# Shaping a nanobody against CutA

The site on CutA, a bacterial divalent-cation tolerance protein, posed a problem of mixed chemistry. Its helices, strands and loops placed glutamates and arginines among aromatic rings, prolines and small polar residues. A binder had to cover the nonpolar surface without leaving charges buried and unpaired.

Target sequence: MDTQALQVFVTFPTRESAESVAEGLVANHLAACAQILGPIKSVYRWQGQVESASEWLCLIKTSQKAFQDLANFVKSRHPYEVPEIIAVPICDGIPAYLNWLFESLRI

Starting nanobody: QVQLQESGGGLVQPGGSLRLSCAASGRTSSNYAMSWFRQAPGKEREFVATAFMKNGGTFYADSVQGRFTVSRDNAKNTVYLQMNSLKPEDTAVYYCAILKGHHGDYGRDYWGQGTQVTVSS

Backbone model:
């Protein structure tokens, strides 16, 4: 592996925005795939109070090399002014899957 | 602080059209999205459409795709919702919102007071 594979997490306020961004990421070769889960219940602290909301979670397979372009694409099309866009390294995986992941990011 | 003011609601016959406006006043960034939601009596608030103020992108709920169009006027910090081919099921209070995100201390979502749209013969 010449580059680090990443699992990226992005949350959205609506199913429609999650679907639109996920499709755009794959179509533009910024992600190998994107999976949409929802609705999820998000629980967080805001101004001293614990609040909750329904959201949609997008699980995105990409690479460290693509991450900045991915983040920029998501930010430009995300309903939130400050979206959650965070990544963890994919430390291991089945070789055939990882090869496919990286091939999907090449034009 | 941001204040949102909707206008343009009213009574219209099925098949008719209405245009809603949402004006933002107060301190706004140049890079934000305005979203339309609606709520019918006894139902949960549901998404209608989003317009991105800087890049012009849009999203629509499936139920309004092809019938509703959002547009923006950045100079006035205003978004418009053009509603065509209106149906009785479009009857609701329509709200505009600027969503801040629920993670971190970035400020609270801003909502307008709503404007009533009634579609009946």

All structures here were predicted, and every verdict on binding was computed from their interfaces, not measured. Residues are numbered sequentially along each chain, not by an antibody scheme. Each design was built on the current lead, initially the starting nanobody, which had no reliable pose.

## 1. Position 52

Binder phenylalanine 52, in CDR2 and without known partners, was changed to aspartate. The mutation made for a worse predicted binder and was dropped. Neither version docked convincingly, so contacts could not explain the loss.

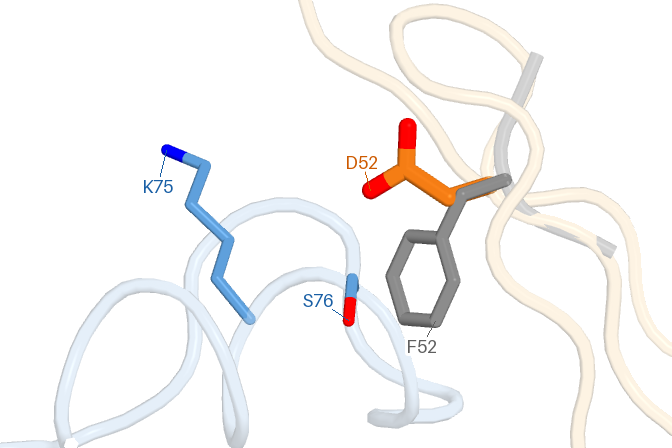
Phenylalanine 52 to aspartate near target Lys75 and Ser76, with the old binder laid onto the new pose (old side chain gray, new orange, target blue). These views use one predicted model apiece and draw its polar contacts as dashes; some don't hold up in repeat predictions, and the text doesn't count them.

## 2. Position 98

Next came isoleucine 98 to leucine, at a CDR3 position with undefined contacts. Relative to the current lead, predicted binding deteriorated. Only the side chain's branch point had moved, and no dependable pose showed why that mattered.

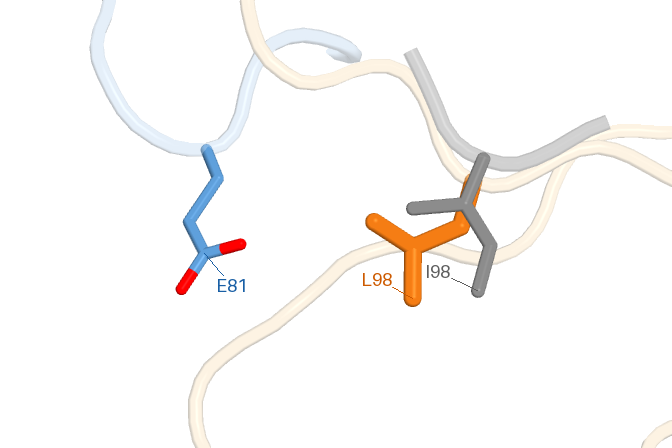
Isoleucine 98 to leucine, with target Glu81.

## 3. Position 102

Histidine 102, also without assigned partners in CDR3, became tyrosine. Modelled binding strength seemed lower than for the current lead. The larger ring brought no trustworthy pose to interpret.

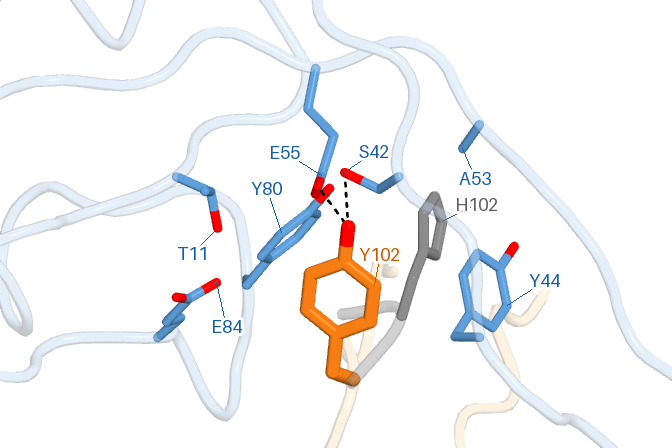
Histidine 102 to tyrosine, near target Tyr44, Glu55 and Tyr80.

## 4. Position 108

Arginine 108 in CDR3, whose contacts were uncertain, became histidine. The prediction was that this variant might well bind less tightly than the current lead. Losing positive charge or reach could have mattered, but the docking stayed unresolved.

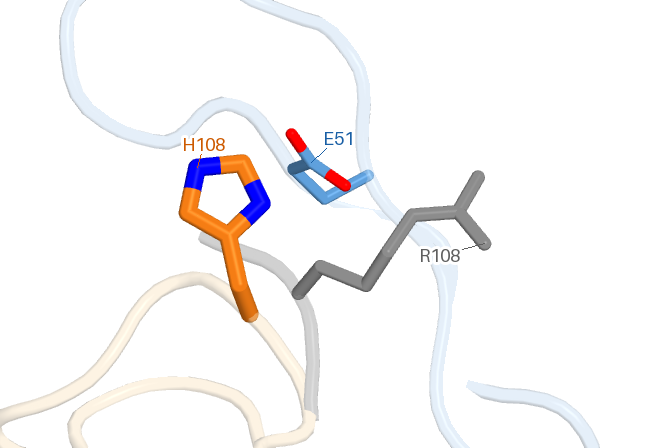
Arginine 108 to histidine near target Glu51, with the old binder laid onto the new pose.

## 5. Positions 106, 107 and 108

Three CDR3 neighbours without established contacts changed together: tyrosine 106 to isoleucine, glycine 107 to aspartate and arginine 108 to glycine. What they produced was weaker predicted binding. Placement remained uncertain, and no single mutation could be blamed.

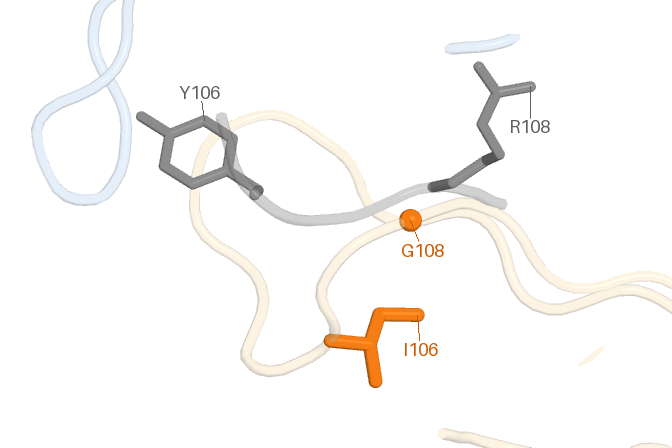
Tyrosine 106 to isoleucine and arginine 108 to glycine, old binder laid onto the new pose, with no target residue close enough to draw.

## 6. Position 106

Tyrosine 106, its partners still unknown, became tryptophan. This made for an essentially unchanged binder in the prediction. The bigger aromatic did not settle the pose and was not kept.

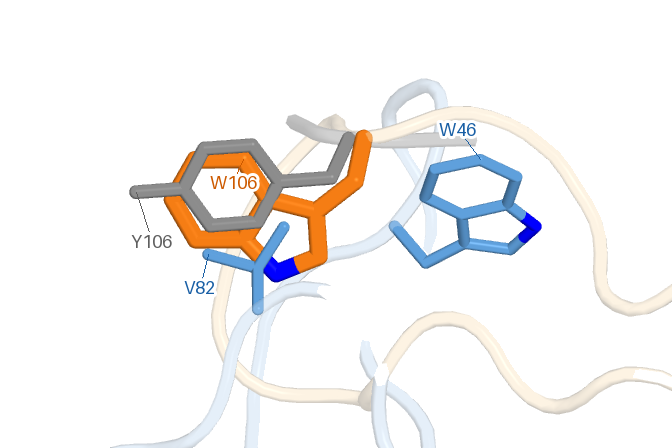
Tyrosine 106 to tryptophan, with target Trp46 and Val82.

## 7. Position 106

The same unplaced tyrosine 106 became arginine. Computed binding persisted about unchanged, and the lead stayed. Again no firm pose emerged, but tolerance of both tryptophan and arginine suggested that little depended on this tyrosine here.

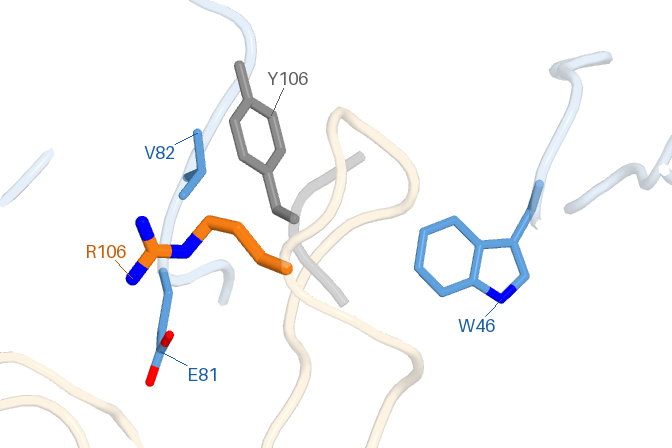
Tyrosine 106 to arginine, with target Trp46, Glu81 and Val82.

## 8. Positions 100, 102 and 107

This design combined lysine 100 to valine, histidine 102 to tryptophan and glycine 107 to valine, all without defined contacts. Predicted binding strength seemed lower than for the current lead. The greasier CDR3 found no convincing fit, leaving the cause open.

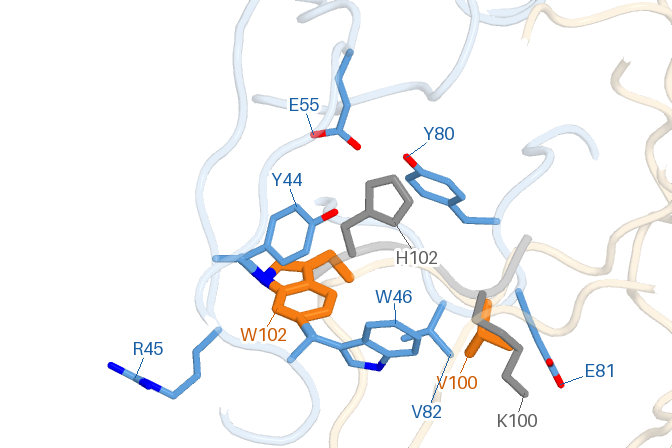
Histidine 102 to tryptophan and lysine 100 to valine, near target Tyr44, Tyr80 and Glu81.

## 9. Position 102

Histidine 102, still unplaced, became aspartate. Taken alone, the variant was expected to bind less tightly than the current lead. No reliable contacts explained why a small acid, like the larger tyrosine, fell short.

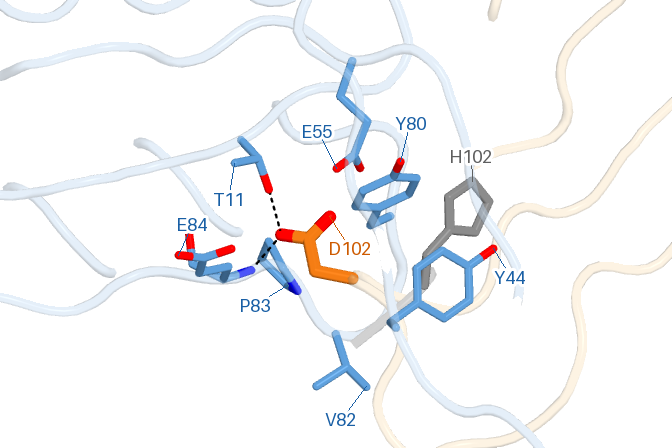
Histidine 102 to aspartate, near target Tyr44, Glu55 and Glu84.

## 10. Position 29

Serine 29 in CDR1, with no known partner, became threonine. The result was essentially unaltered predicted binding. The extra methyl left the docking ambiguous, and the starting nanobody remained the current lead.

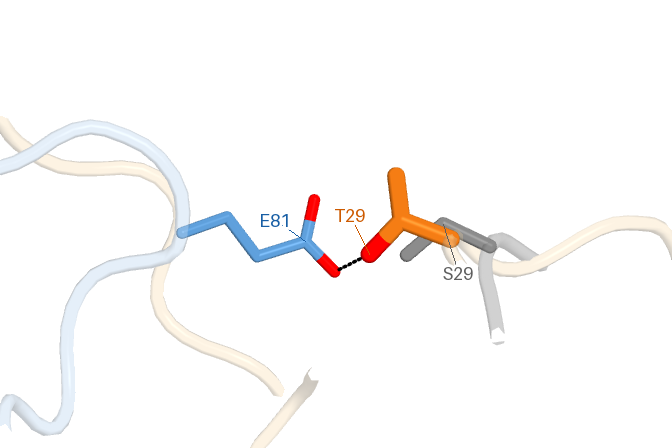
Serine 29 to threonine, with target Glu81.

## 11. Position 59

Phenylalanine 59 in CDR2, likewise without a known partner, became leucine. This made for a far better predicted binder, which became the current lead. The complex now had a credible pose, with Leu59 resting against target Glu16 and Ser17. A smaller, aliphatic side chain plausibly fitted this helix where a rigid ring did not.

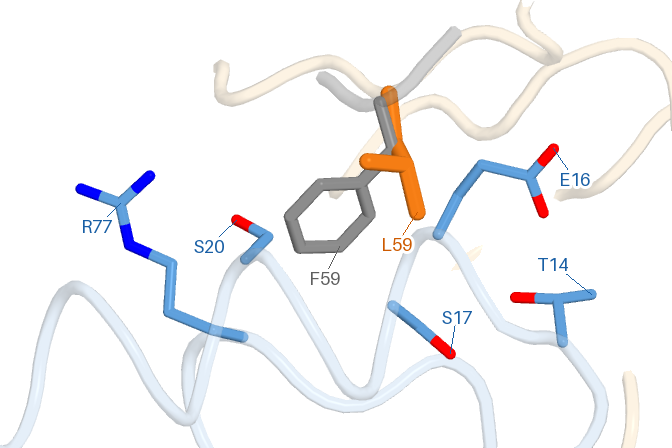
Phenylalanine 59 to leucine, near target Glu16, Ser17 and Ser20.

## 12. Position 103

Histidine 103 in CDR3, which touched and hydrogen-bonded to target Glu84, became asparagine. Predicted binding held about steady, and the mutation was not kept. Asn103 lay against target Val82 instead, so one contact may have compensated for the other.

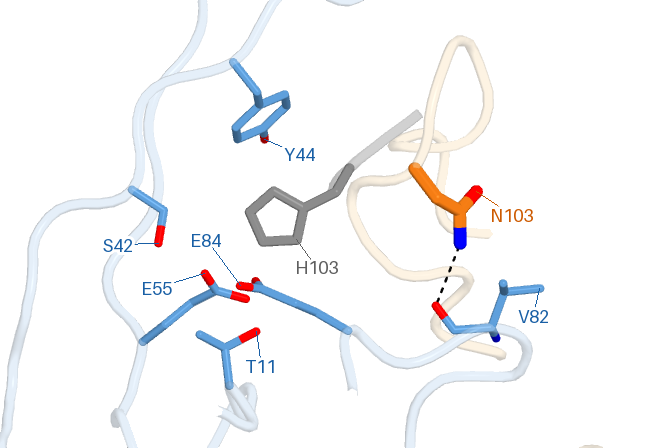
Histidine 103 to asparagine, near target Val82 and Glu84.

## 13. Position 102

Histidine 102 became arginine. In the current lead, the histidine hydrogen-bonded to target Tyr44 and Tyr80 and nestled against both, along with Ala53 and Glu55. Modelled binding strength seemed higher with arginine, and this design took the lead.

Arg102 kept the packing with target Tyr44, Glu55 and Tyr80 but neither hydrogen bond, while binder Lys100 gained a backbone-to-backbone hydrogen bond with target Glu81. The flexible cation perhaps suited these aromatic and acidic surroundings and let the loop settle.

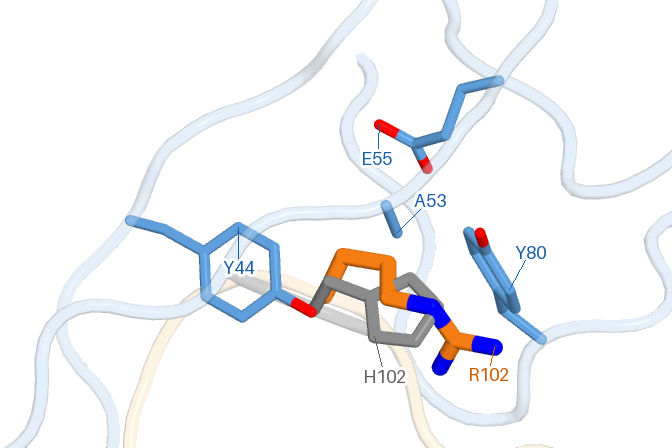
Histidine 102 to arginine, with target Tyr44, Ala53, Glu55 and Tyr80.

## 14. Position 57

Glycine 57 in CDR2, which made no consistent target contact, became tyrosine. The prediction was that this variant might well bind more tightly, and it became the current lead. Tyr57 leaned on target Arg77, probably adding useful contact area, since aromatic rings pair well with arginine's long chain and flat charged tip.

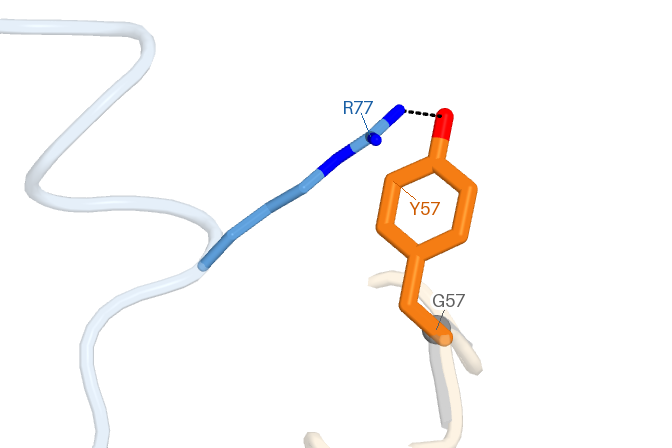
Glycine 57 to tyrosine, with target Arg77.

## 15. Position 104

Glycine 104 in CDR3, which only grazed target Trp46, became glutamate. What this produced was practically unaltered predicted binding, so glycine stayed. Glu104 packed against Trp46 and hydrogen-bonded to the target's Gln47 backbone. However, binder Lys100 lost its backbone bond with target Glu81, and binder Arg102 lost contact with target Glu55. Gains and losses apparently cancelled.

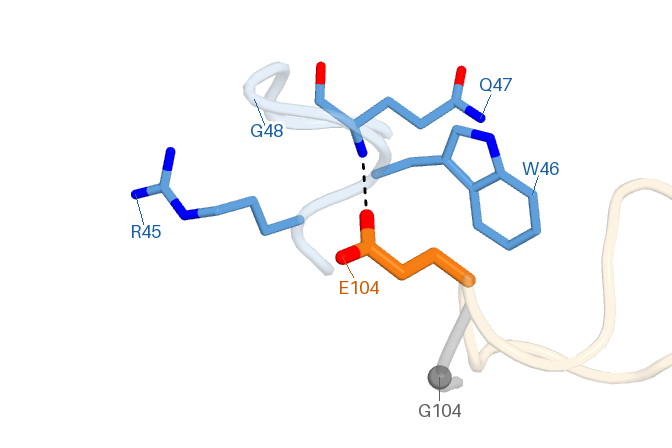
Glycine 104 to glutamate, near target Trp46 and Gln47.

## 16. Position 105

Aspartate 105 in CDR3, hydrogen-bonded to target Gln47, became glutamate. That made for a roughly unchanged binder in the model and was set aside. The longer acid merely brushed target Trp46 and Gln47, suggesting that the lost bond had contributed little.

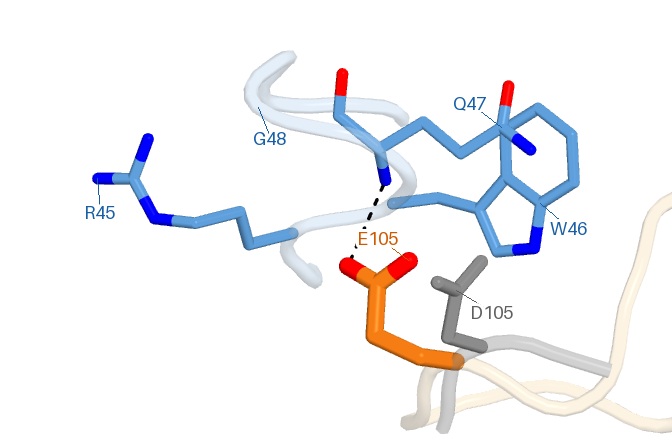
Aspartate 105 to glutamate, near target Trp46 and Gln47.

## 17. Position 100

Lysine 100 became serine. The lysine had packed against target Glu81, formed a salt bridge with it, and paired its backbone with those of Glu81 and Val82. Relative to the current lead, predicted binding deteriorated. Ser100 retained only the backbone bond to Val82, presumably being too short to cover this target loop.

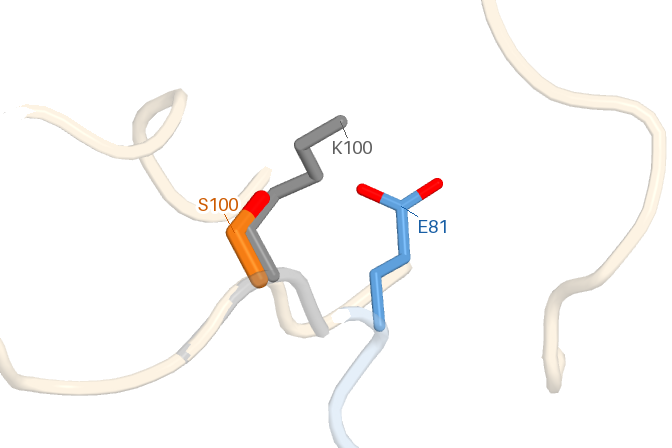
Lysine 100 to serine, with target Glu81.

## 18. Positions 55, 100 and 103

Three mutations came together: asparagine 55 to aspartate in CDR2, lysine 100 to phenylalanine and histidine 103 to valine. Asn55 had hydrogen-bonded to the target's Ser76 backbone, Lys100 had held target Glu81 and Val82, and His103 by now only skimmed target Thr11, Tyr44 and Glu84. Computed binding strength seemed higher than for the current lead, and all three were carried forward.

Asp55 formed a salt bridge with target Arg77. Phe100 gave up lysine's salt bridge but kept both backbone bonds and covered target Glu81 and Val82, while Val103 also met Val82. Elsewhere, binder Asp105 gained a hydrogen bond to the target's Gln47 backbone. Binder Arg102 and Tyr106 lost contact with target Glu55 and Val82 respectively, and binder Arg108 lost its salt bridge to target Glu51. The new charge pair and nonpolar packing may have outweighed those losses, though no mutation could be credited alone.

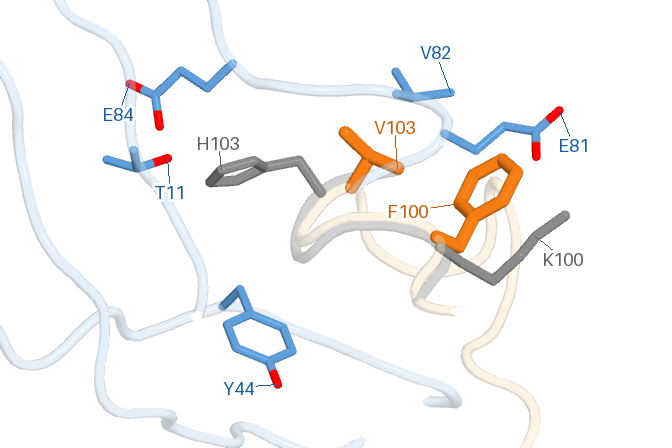
Lysine 100 to phenylalanine and histidine 103 to valine, near target Glu81, Val82 and Glu84.

## 19. Positions 27, 59 and 102

This design combined arginine 27 to lysine in CDR1, leucine 59 to tyrosine and arginine 102 to methionine. Arg27 had formed a salt bridge with target Glu81, Leu59 had touched target Ser17, and Arg102 had lain against target Tyr44 and Tyr80. Together the mutations produced far weaker predicted binding and were dropped.

Lys27 kept the bridge, while Tyr59 and Met102 kept their partners and added target Glu16 and Glu55 respectively. Binder Phe52, however, lost contact with target Pro79. These shifts hardly explained so large a fall. Restoring a ring at 59 was a reasonable suspect, given the earlier phenylalanine result, but was not tested separately here.

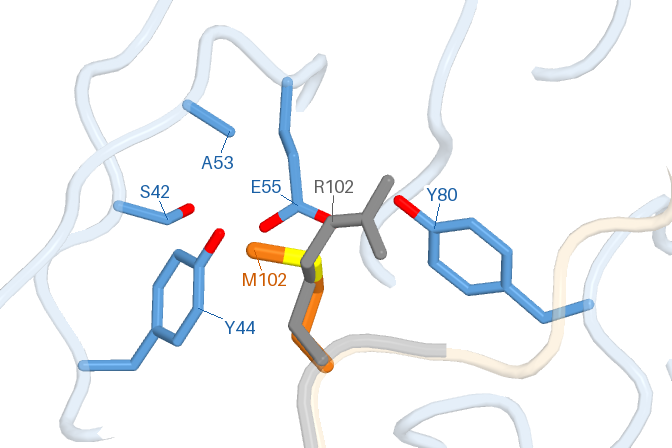
Arginine 102 to methionine, near target Tyr44, Glu55 and Tyr80.

## What the target wanted

Design 18 was the best overall, with a confidently modelled interface and far better predicted binding than the start. Its new residues were Asp55, Tyr57, Leu59, Phe100, Arg102 and Val103.

Final sequence: QVQLQESGGGLVQPGGSLRLSCAASGRTSSNYAMSWFRQAPGKEREFVATAFMKDGYTLYADSVQGRFTVSRDNAKNTVYLQMNSLKPEDTAVYYCAILFGRVGDYGRDYWGQGTQVTVSS

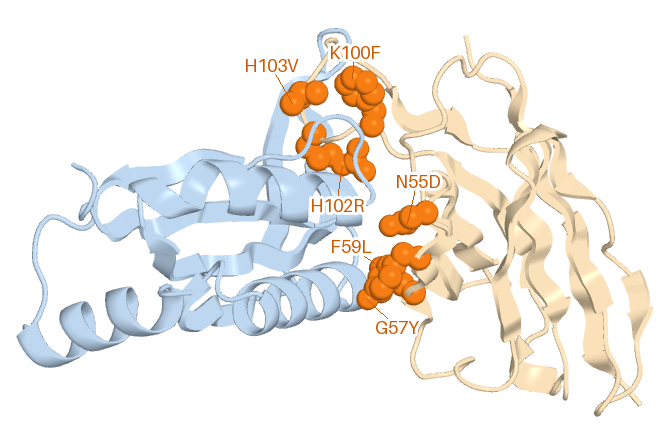
The final complex, with the target pale blue, the binder pale orange and side chains that differ from the start as orange spheres.

Along the target's helices, the predictions favored a compact aliphatic residue at binder position 59 against Ser17, and an aromatic at 57 against Arg77, where tyrosine also ended up hydrogen-bonded to target Ser20. An acid at 55 paired with the same arginine, and binder Phe52 covered target Ser76 through Pro79. The framework took part too, with Phe37 and Phe47 on target Thr14 and Asp62 bridging to target Arg15.

In CDR3, the favored arrangement paired the backbones of Leu99 and Phe100 with the target loop at Glu81 and Val82, while Arg27 from CDR1 answered the glutamate's charge. It included a substantial side chain at 100, arginine at 102 against target Tyr44 and Tyr80 and, less certainly, valine at 103.

The predictions argued against an aromatic at 59 or serine at 100 and, from the uncertain early poses, against aspartate at 52 or 102, tyrosine at 102, leucine at 98 and histidine at 108. They favored covering the target's nonpolar groups while pairing nearby charges, and extra contacts alone did not guarantee a gain.